Side-chain swaps in an antibody Fv against a cyclophilin-like protein

The target was the cyclophilin-like domain-containing protein of Reinekea blandensis: MRRPLPIFALAVSLLLAASAWTQETLVMTQPQHLLLQFDGQEIAIELDESATVDSLLAALPLTLTFEDYAGKEKIAHPDIQWDTADAPAGYDPSVGDLTVFAPWGNLALFYGEQSYARGLVYLGKIVRGADQVSTLDQVAQVTLVLAP

The starting Fv, with its heavy chain (HC) and light chain (LC) each numbered sequentially, was: VH: QVQLVQSGAEVKKPGASVKVSCKASGYTFTGSAIHWVRQAPGQGLEWMGTIIFKFDVKNYAQKFQGRVSMTRDTSTSTVYMELSSLRYEDTAVYYCARQVFARPYGDLEDSDDLGDYWGQGTLVTVSS VL: QSVLTQPASVSGSPGQSITISCTGTSSDVGFFLFLSWYQQHPGKAPKLMIYEVDNRASGVSSRFSGSKSGNTASLTISGLQAEDEADYYCFSWAENPSYVFGGGTKLTVL

A model of the two together, with the target as the first chain:
Amino acid sequence: MRRPLPIFALAVSLLLAASAWTQETLVMTQPQHLLLQFDGQEIAIELDESATVDSLLAALPLTLTFEDYAGKEKIAHPDIQWDTADAPAGYDPSVGDLTVFAPWGNLALFYGEQSYARGLVYLGKIVRGADQVSTLDQVAQVTLVLAP
Amino acid sequence: QVQLVQSGAEVKKPGASVKVSCKASGYTFTGSAIHWVRQAPGQGLEWMGTIIFKFDVKNYAQKFQGRVSMTRDTSTSTVYMELSSLRYEDTAVYYCARQVFARPYGDLEDSDDLGDYWGQGTLVTVSS
Amino acid sequence: QSVLTQPASVSGSPGQSITISCTGTSSDVGFFLFLSWYQQHPGKAPKLMIYEVDNRASGVSSRFSGSKSGNTASLTISGLQAEDEADYYCFSWAENPSYVFGGGTKLTVL
Repeated sequence: MRRPLPIFALAVSLLLAASAWTQETLVMTQPQHLLLQFDGQEIAIELDESATVDSLLAALPLTLTFEDYAGKEKIAHPDIQWDTADAPAGYDPSVGDLTVFAPWGNLALFYGEQSYARGLVYLGKIVRGADQVSTLDQVAQVTLVLAP
Repeated sequence: QVQLVQSGAEVKKPGASVKVSCKASGYTFTGSAIHWVRQAPGQGLEWMGTIIFKFDVKNYAQKFQGRVSMTRDTSTSTVYMELSSLRYEDTAVYYCARQVFARPYGDLEDSDDLGDYWGQGTLVTVSS
Repeated sequence: QSVLTQPASVSGSPGQSITISCTGTSSDVGFFLFLSWYQQHPGKAPKLMIYEVDNRASGVSSRFSGSKSGNTASLTISGLQAEDEADYYCFSWAENPSYVFGGGTKLTVL
């Protein structure tokens, strides 16, 4: 107990701490974007803030093969240990949503309508390149990276 | 009605491998998640892994990682489980079982149209 | 690793109601939504009784019901009958697209 900090040194420490907090807070409040890159094309997805999204971020970069599923989604099967403990019980996806189906661990990017499904967890939404979703299953590999 | 029919009992020596089959009858495994489960004599049920038939995607229990392989044959609606480097403690009845979902994701079948959910079991005995 | 804990045994008399519990760790409770209950008589394959916590499988008596509260799922058998004497297992999706069985509960009908 009791390192005597000089009042001046304490004030400098608080200012540096405040600057660090301000910088960190500003960075943490900015949306992060996932980029899907393939054949000179790019889809940009604005990511949510969640433990499940953090599982995806920890695995990037990824190279995945996408395939069509049920005529309404493009899916891929990453080898990710998903943290879904605090996720809602399910989700009713919108067109352009990126999700994971927790029981199978697959990413799903919706381009068609799907009703509410238990175990479906929202990750983010397309903000650019939606017209390229139809080609995701036509390429051998898609690279997933975090935007700078 | 779905029936899951498994291959017959096997006797194996330690160090060998065994391959058990599970064939769907009256149903095509289009989106089914198929679990492999074993039960040693006098013991509870133990999950070994899951294969998602449509995608050929496999998830193995950590205990069996490196010794288990699950495969499919789409032309016969059959899944296989192969366990290698057999030990005496691998003596068990081995089951295949379908996962059921109340509101199927994608094109999974409705549970109301499904028949039997478990195969009859395959006894594998490991002895010298 | 997620663990599902069941009592080793429960007992009841014909006509009574009994409850079998299945308790998980806090890290996987939110996904008990895919929890199933299986009944197994000696020498037979397990039979699906309940799926997704509270849905009865086709052909299963309305005497069987499932529920969940917090980290605990429950199988309730009302109007207990001799043929209900069996082993009962809970089974759930766990973290990292893997699955786990509870240790099983032997139900004895006295």

All structures and binding effects here were predicted by computation, and none was measured in an experiment.

Step 1. We begin with LC F34→Q/Y99→V. F34, in CDR-L1, lay against target P103, R118 and G119, while Y99, in CDR-L3, grazed target P103. The variant was predicted to be a poorer binder than the starting design, which remained our baseline, the best design so far. The pose shifted, Q34 only brushed target P103 and R118, and V99 made no lasting contact. Two smaller side chains probably left this patch poorly covered.

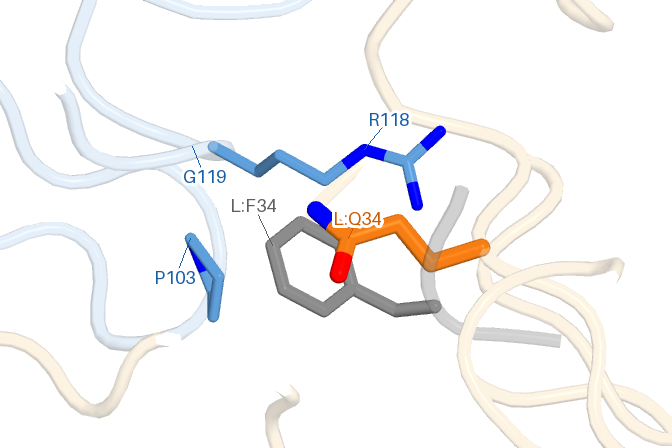
LC F34→Q beside target P103, R118 and G119, with the old side chain gray, the new one orange and target residues blue. Here and below, any dashes link polar atoms that lie close in one sampled model; only those that persist from model to model count as bonds in the text.

Step 2. Next came HC F101→M/LC S27→R. The CDR-H3 phenylalanine rested on target P103, and the CDR-L1 serine skimmed target A85. This sequence was predicted to bind about as tightly as the baseline, which was kept. Methionine reached target F101 and P103, while arginine still only skimmed A85. A flexible hydrophobic side chain seemed an adequate substitute for the ring.

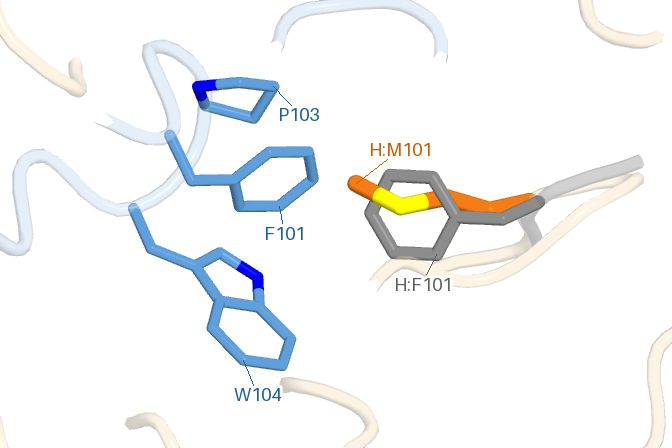
HC F101→M among target F101, P103 and W104.

Step 3. LC F31→Y/F34→H changed two CDR-L1 rings, the first touching target T84 and the second target P103, R118 and G119. Predicted affinity fell sharply, and the baseline stood. Y31 met target A87 instead, and H34 kept P103 and R118 but lost G119. As in step 1, a more polar residue may have suited position 34 poorly, though neither swap was tested alone.

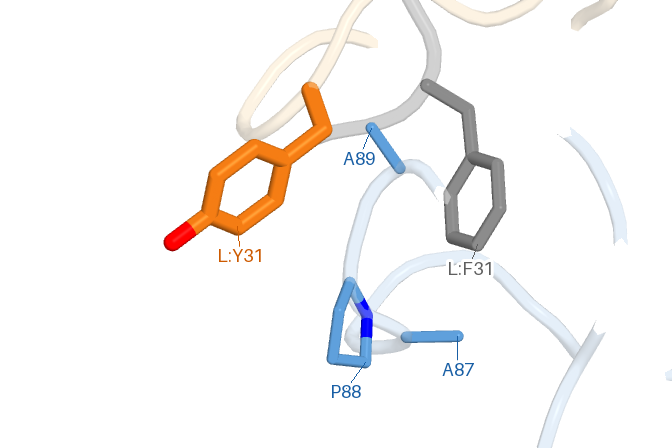
LC F31→Y near target A87, P88 and A89, with the old binder laid onto the new pose.

Step 4. In HC F55→I/LC Y99→R, the old CDR-H2 ring spanned target E67, Y69, I75, H77 and W104, and the tyrosine grazed target P103. The model rated this a weaker binder, so it was dropped. I55 held all those neighbors except E67, and R99 hydrogen-bonded to the backbone of target P103. Lost aromatic surface, or the cost of partly burying a charge, may have outweighed that bond.

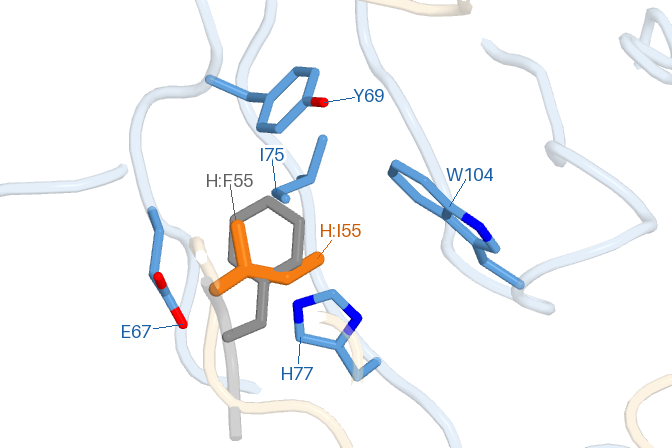
HC F55→I with target E67, Y69, I75, H77 and W104.

Step 5. HC Y105→N/LC Y99→Q revisited that lightly engaged LC tyrosine along with one in CDR-H3. HC Y105 lay against target Y69, E73, F101 and W104, hydrogen-bonded to E73 and N106, and made a backbone hydrogen bond with Y69. With both swaps installed, the binder was expected to be inferior and was set aside. In a shifted pose, N105 touched only target Y69 and A70, and Q99 had no stable partner. Asparagine was probably too short to replace the tyrosine's network.

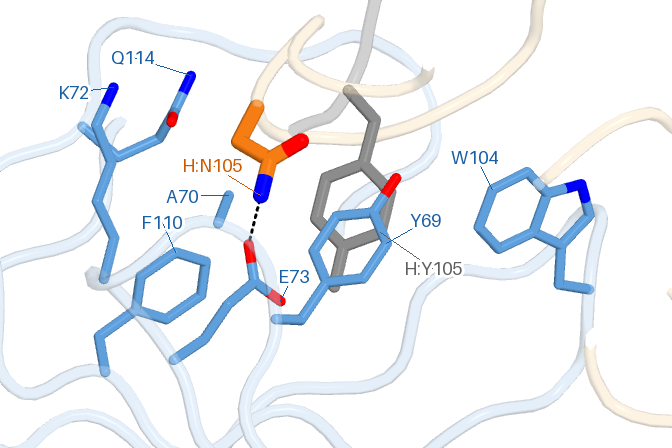
HC Y105→N amid target Y69, A70, E73, W104 and their neighbors.

Step 6. HC L108→T/LC F34→K replaced a CDR-H3 leucine that brushed target Y69 and W104, and the ring over target P103, R118 and G119. In the model, this variant behaved as a severely compromised binder, leaving the baseline in place. It could not be positioned reliably, so its contacts were unknown. A lysine near target R118 could plausibly have traded hydrophobic contact for charge repulsion.

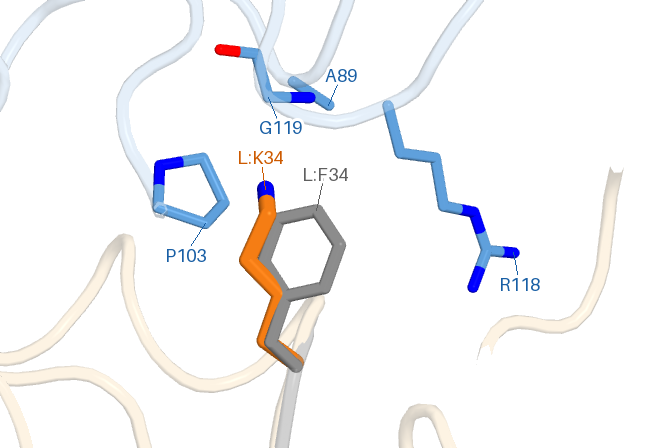
LC F34→K near target A89, P103, R118 and G119, with the variant laid onto the earlier design's pose.

Step 7. HC G106→I/D107→P altered neighbors in CDR-H3. G106 lightly touched target Y69, A70 and Q114, while D107 lay against Y69 and hydrogen-bonded to it. The sequence was predicted to bind more loosely and was not kept. I106 made a backbone hydrogen bond with target Y69, but P107 hardly reached that ring. Losing the aspartate's bond, or stiffening the loop, could explain the drop.

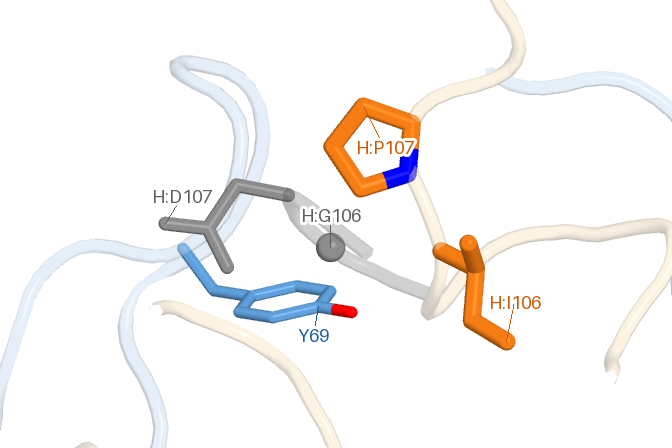
HC G106→I/D107→P beside target Y69, with the old binder laid onto the new pose.

Step 8. HC D107→P/LC N55→D again removed the aspartate bonded to target Y69, now along with a CDR-L2 asparagine that had no regular target contact. Computed affinity was reduced, and the baseline held. P107 met target W104, LC D55 stayed unengaged, and HC Y105 lost its backbone bond with target Y69 and its contact with W104. Proline, common to both steps, was the likelier culprit.

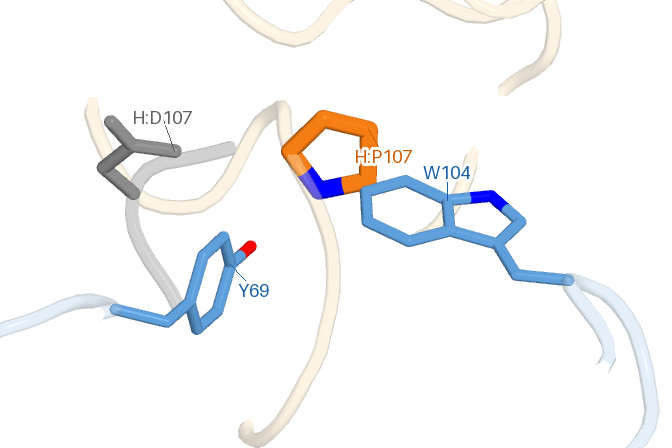
HC D107→P with target Y69 and W104, the old binder laid onto the new pose.

Step 9. In LC F31→K/N96→Q, the old CDR-L1 ring sat on target T84, and the CDR-L3 asparagine just reached target Q81 and W82. The prediction was a better binder, and it became the baseline. K31 hydrogen-bonded to the backbone of target T84, and Q96 to target Q81. Long polar side chains apparently suited this stretch, though the credit could not be divided.

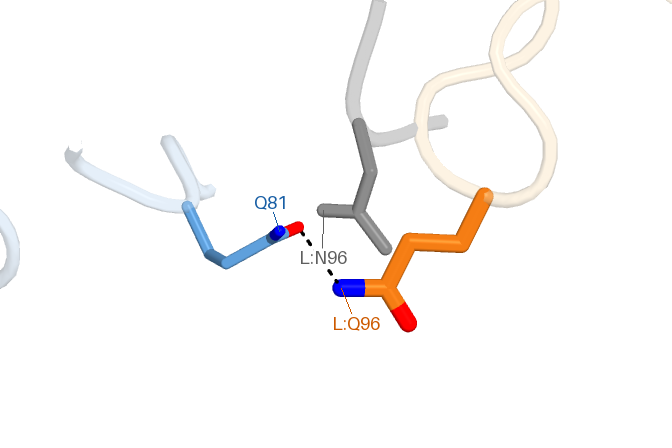
LC N96→Q beside target Q81, with the old binder laid onto the new pose.

Step 10. HC P104→L/LC L33→D replaced a CDR-H3 proline that grazed target Q114 and a CDR-L1 leucine lying on target A89 and R118. With these installed, the binder was predicted to be far superior, and both were carried forward. The pose shifted: L104 nestled against target Y69, F101 and W104, D33 formed a salt bridge with target R118, and HC K54 gained one with target E67. Filling an aromatic patch and pairing a charge probably both helped.

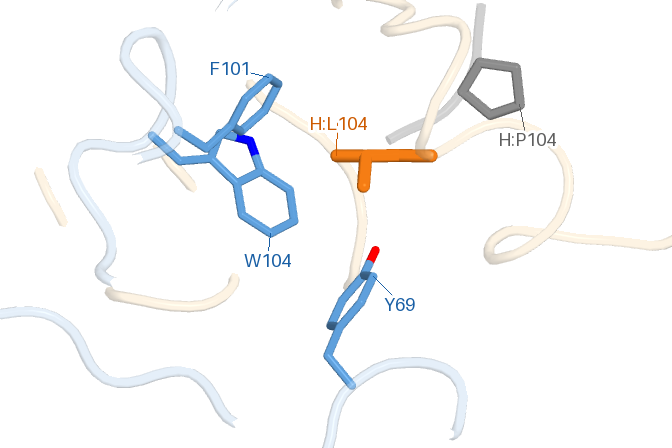
HC P104→L among target Y69, F101 and W104.

Step 11. Then came HC R103→Y/LC K31→G. The CDR-H3 arginine formed a salt bridge with target E73 and lay along F101, A117 and L120. The lysine by now bonded to the backbone of target T84, A85 and A87. The variant was modelled as equivalent to the baseline and was not adopted. Y103 hydrogen-bonded to target E73, kept the hydrophobic neighbors and added Q114, while G31 only skimmed target A89. Either both swaps were tolerated or their effects cancelled.

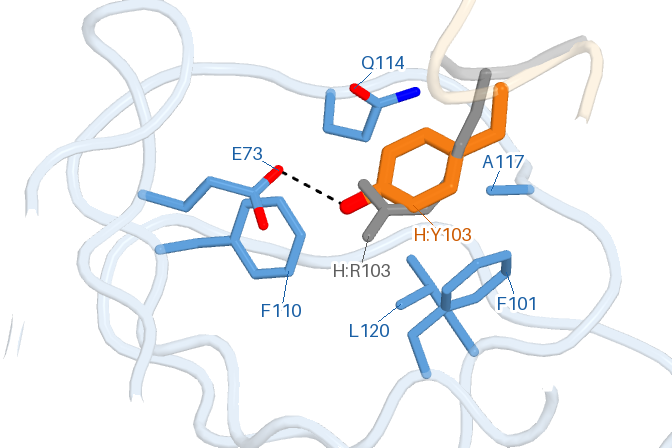
HC R103→Y with target E73, F101, F110, Q114, A117 and L120.

Step 12. HC V57→N/LC E95→Y changed a CDR-H2 valine resting on target H77 and a CDR-L3 glutamate at the fringe of target T84 and A85. This sequence was expected to bind less tightly, so the baseline stayed. N57 hydrogen-bonded to target H77, and Y95 bonded to target D83 and covered T84 and A85, while LC K31 lost its packing against T84. These contacts did not readily explain the decline.

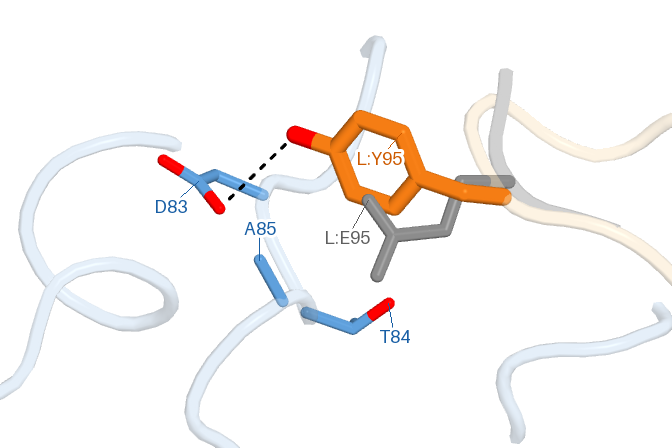
LC E95→Y beside target D83, T84 and A85.

Step 13. In HC G31→T/LC F34→N, the CDR-H1 glycine brushed target Y69 and W104, and the phenylalanine covered target F101, P103, R118 and G119. Predicted affinity dropped steeply, and the pair was discarded. T31 merely grazed target Y69, N34 did likewise at P103, and HC K54 lost its salt bridge. Every smaller or more polar residue tried at LC 34 had accompanied a loss, suggesting that the phenyl ring mattered.

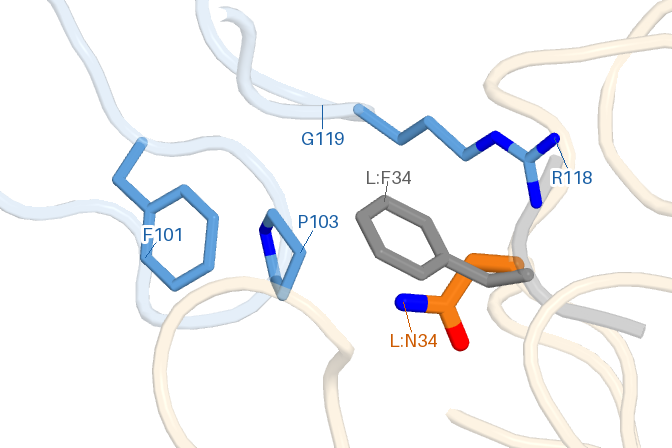
LC F34→N near target F101, P103, R118 and G119.

Step 14. LC F32→M/E95→S replaced a CDR-L1 ring seated among target T84, A89, A102, G119 and V121, plus the glutamate bordering target T84 and A85. The model judged this a much poorer binder, and the baseline was retained. Neither new residue held a target contact, and LC K31 lost its bond to the backbone of target A85. The vacated ring site seemed the larger cost, although both swaps tried at LC 95 came with losses.

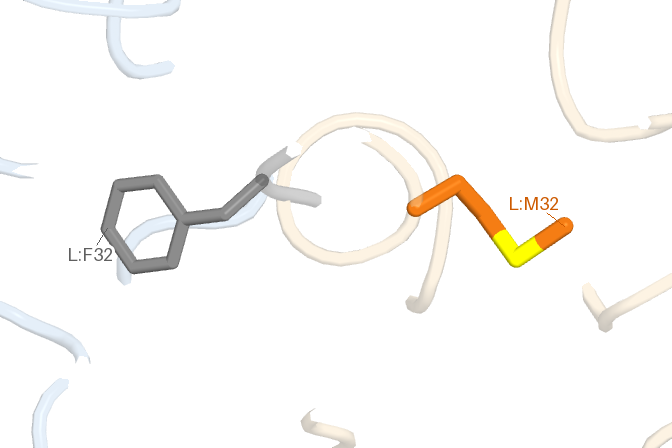
LC F32→M, with the old binder laid onto the new pose and no target residue close enough to draw.

Step 15. HC F101→Y/LC E52→S changed the ring touching target F101 and P103, and a CDR-L2 glutamate lying against target R118. With this pair installed, the binder was predicted to be far inferior and was rejected. The pose moved and Y101 lost steady contact, though S52 hydrogen-bonded to target R118. Since methionine had been tolerated at HC 101, the hydroxyl may have fitted badly in a nonpolar spot. Removing a negative charge beside the arginine may also have hurt.

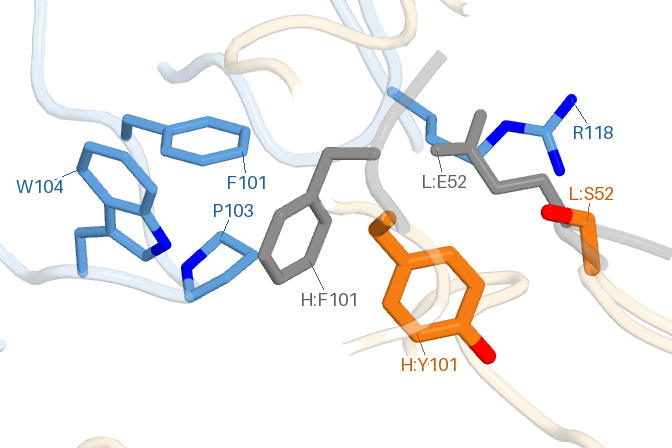
HC F101→Y/LC E52→S with target F101, P103, W104 and R118.

Step 16. In HC K54→I/LC P97→N, the CDR-H2 lysine formed a salt bridge with target E67 and touched Y69, I75 and W104, while the CDR-L3 proline had no consistent partner. The variant behaved as an improved binder in the model and became the baseline. I54 lay on target Y69 and W104, and N97 hydrogen-bonded to the backbone of target A102 and P103. HC A33, Q99 and F101 also engaged target W104. Together, these gains apparently outweighed the lost salt bridge.

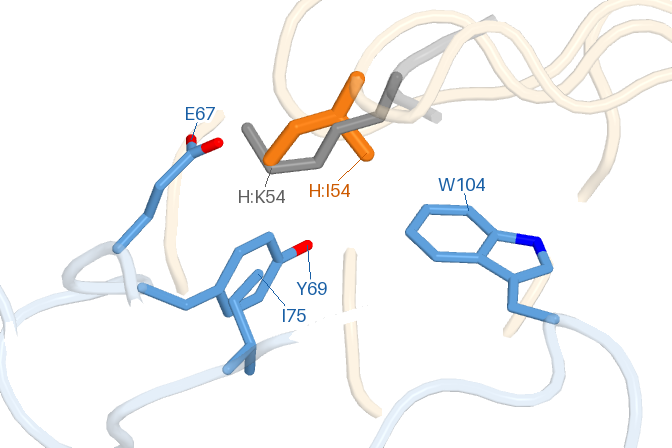
HC K54→I among target E67, Y69, I75 and W104.

Step 17. HC A33→Y/Q99→W enlarged two neighbors of target W104: the CDR-H1 alanine resting on it and the CDR-H3 glutamine hydrogen-bonded to it. The sequence was predicted to bind far more loosely, and the baseline was unchanged. Y33 touched target P103 and W104 and bonded to the P103 backbone, but W99 found no stable contact, and HC R103 lost its hold on target E73, F101 and L120. Two bulky rings probably crowded the site and displaced CDR-H3.

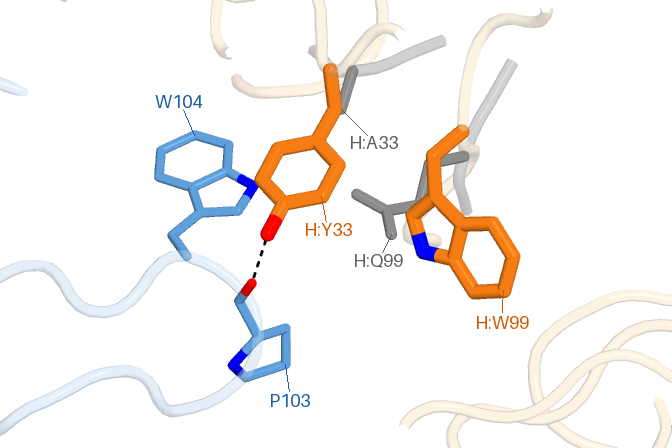
HC A33→Y/Q99→W beside target P103 and W104.

The best design came from step 16 and was predicted to bind far better than the start, with a confidently modelled interface. It carried HC K54→I/P104→L and LC F31→K/L33→D/N96→Q/P97→N: VH: QVQLVQSGAEVKKPGASVKVSCKASGYTFTGSAIHWVRQAPGQGLEWMGTIIFIFDVKNYAQKFQGRVSMTRDTSTSTVYMELSSLRYEDTAVYYCARQVFARLYGDLEDSDDLGDYWGQGTLVTVSS VL: QSVLTQPASVSGSPGQSITISCTGTSSDVGKFDFLSWYQQHPGKAPKLMIYEVDNRASGVSSRFSGSKSGNTASLTISGLQAEDEADYYCFSWAEQNSYVFGGGTKLTVL

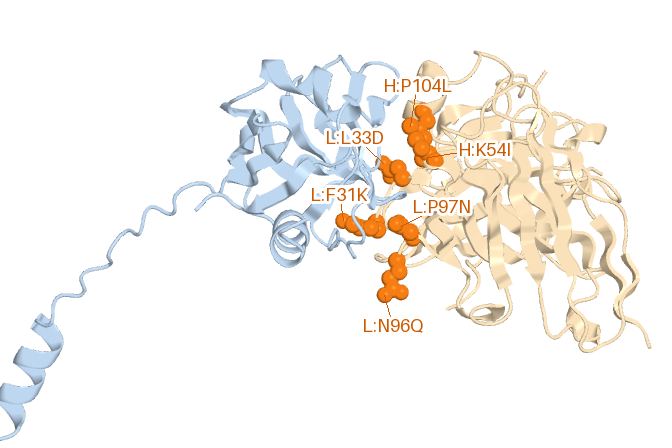
The final complex, with the target pale blue, the binder pale orange and side chains that differ from the start as orange spheres.

So what did this target want? The predictions favored hydrophobic cover around target Y69, P103 and W104, supplied by HC I52, I54, F55, F101, L104 and L108, with a small HC A33 and a hydrogen-bonding HC Q99 alongside. They favored phenylalanines at LC 32 and 34, near target G119, and acidic side chains around target R118, namely LC D33, E52 and D54. HC R103 and D107 paired with target E73 and K72, while hydrogen-bond donors at LC 31 and 97 met the target's backbone. HC 103 and LC 31, however, tolerated a joint change.

Because swaps came in pairs, each lesson about a single position remained an inference. On that footing, the predictions argued against polar replacements for LC F34, removing the rings at LC 32, HC 55 or HC 105, proline at HC 107, and bulky residues at HC 33 and 99 together. Replacing LC E95 or Y99 never accompanied a gain, and extra hydrogen bonds alone did not guarantee better predicted binding.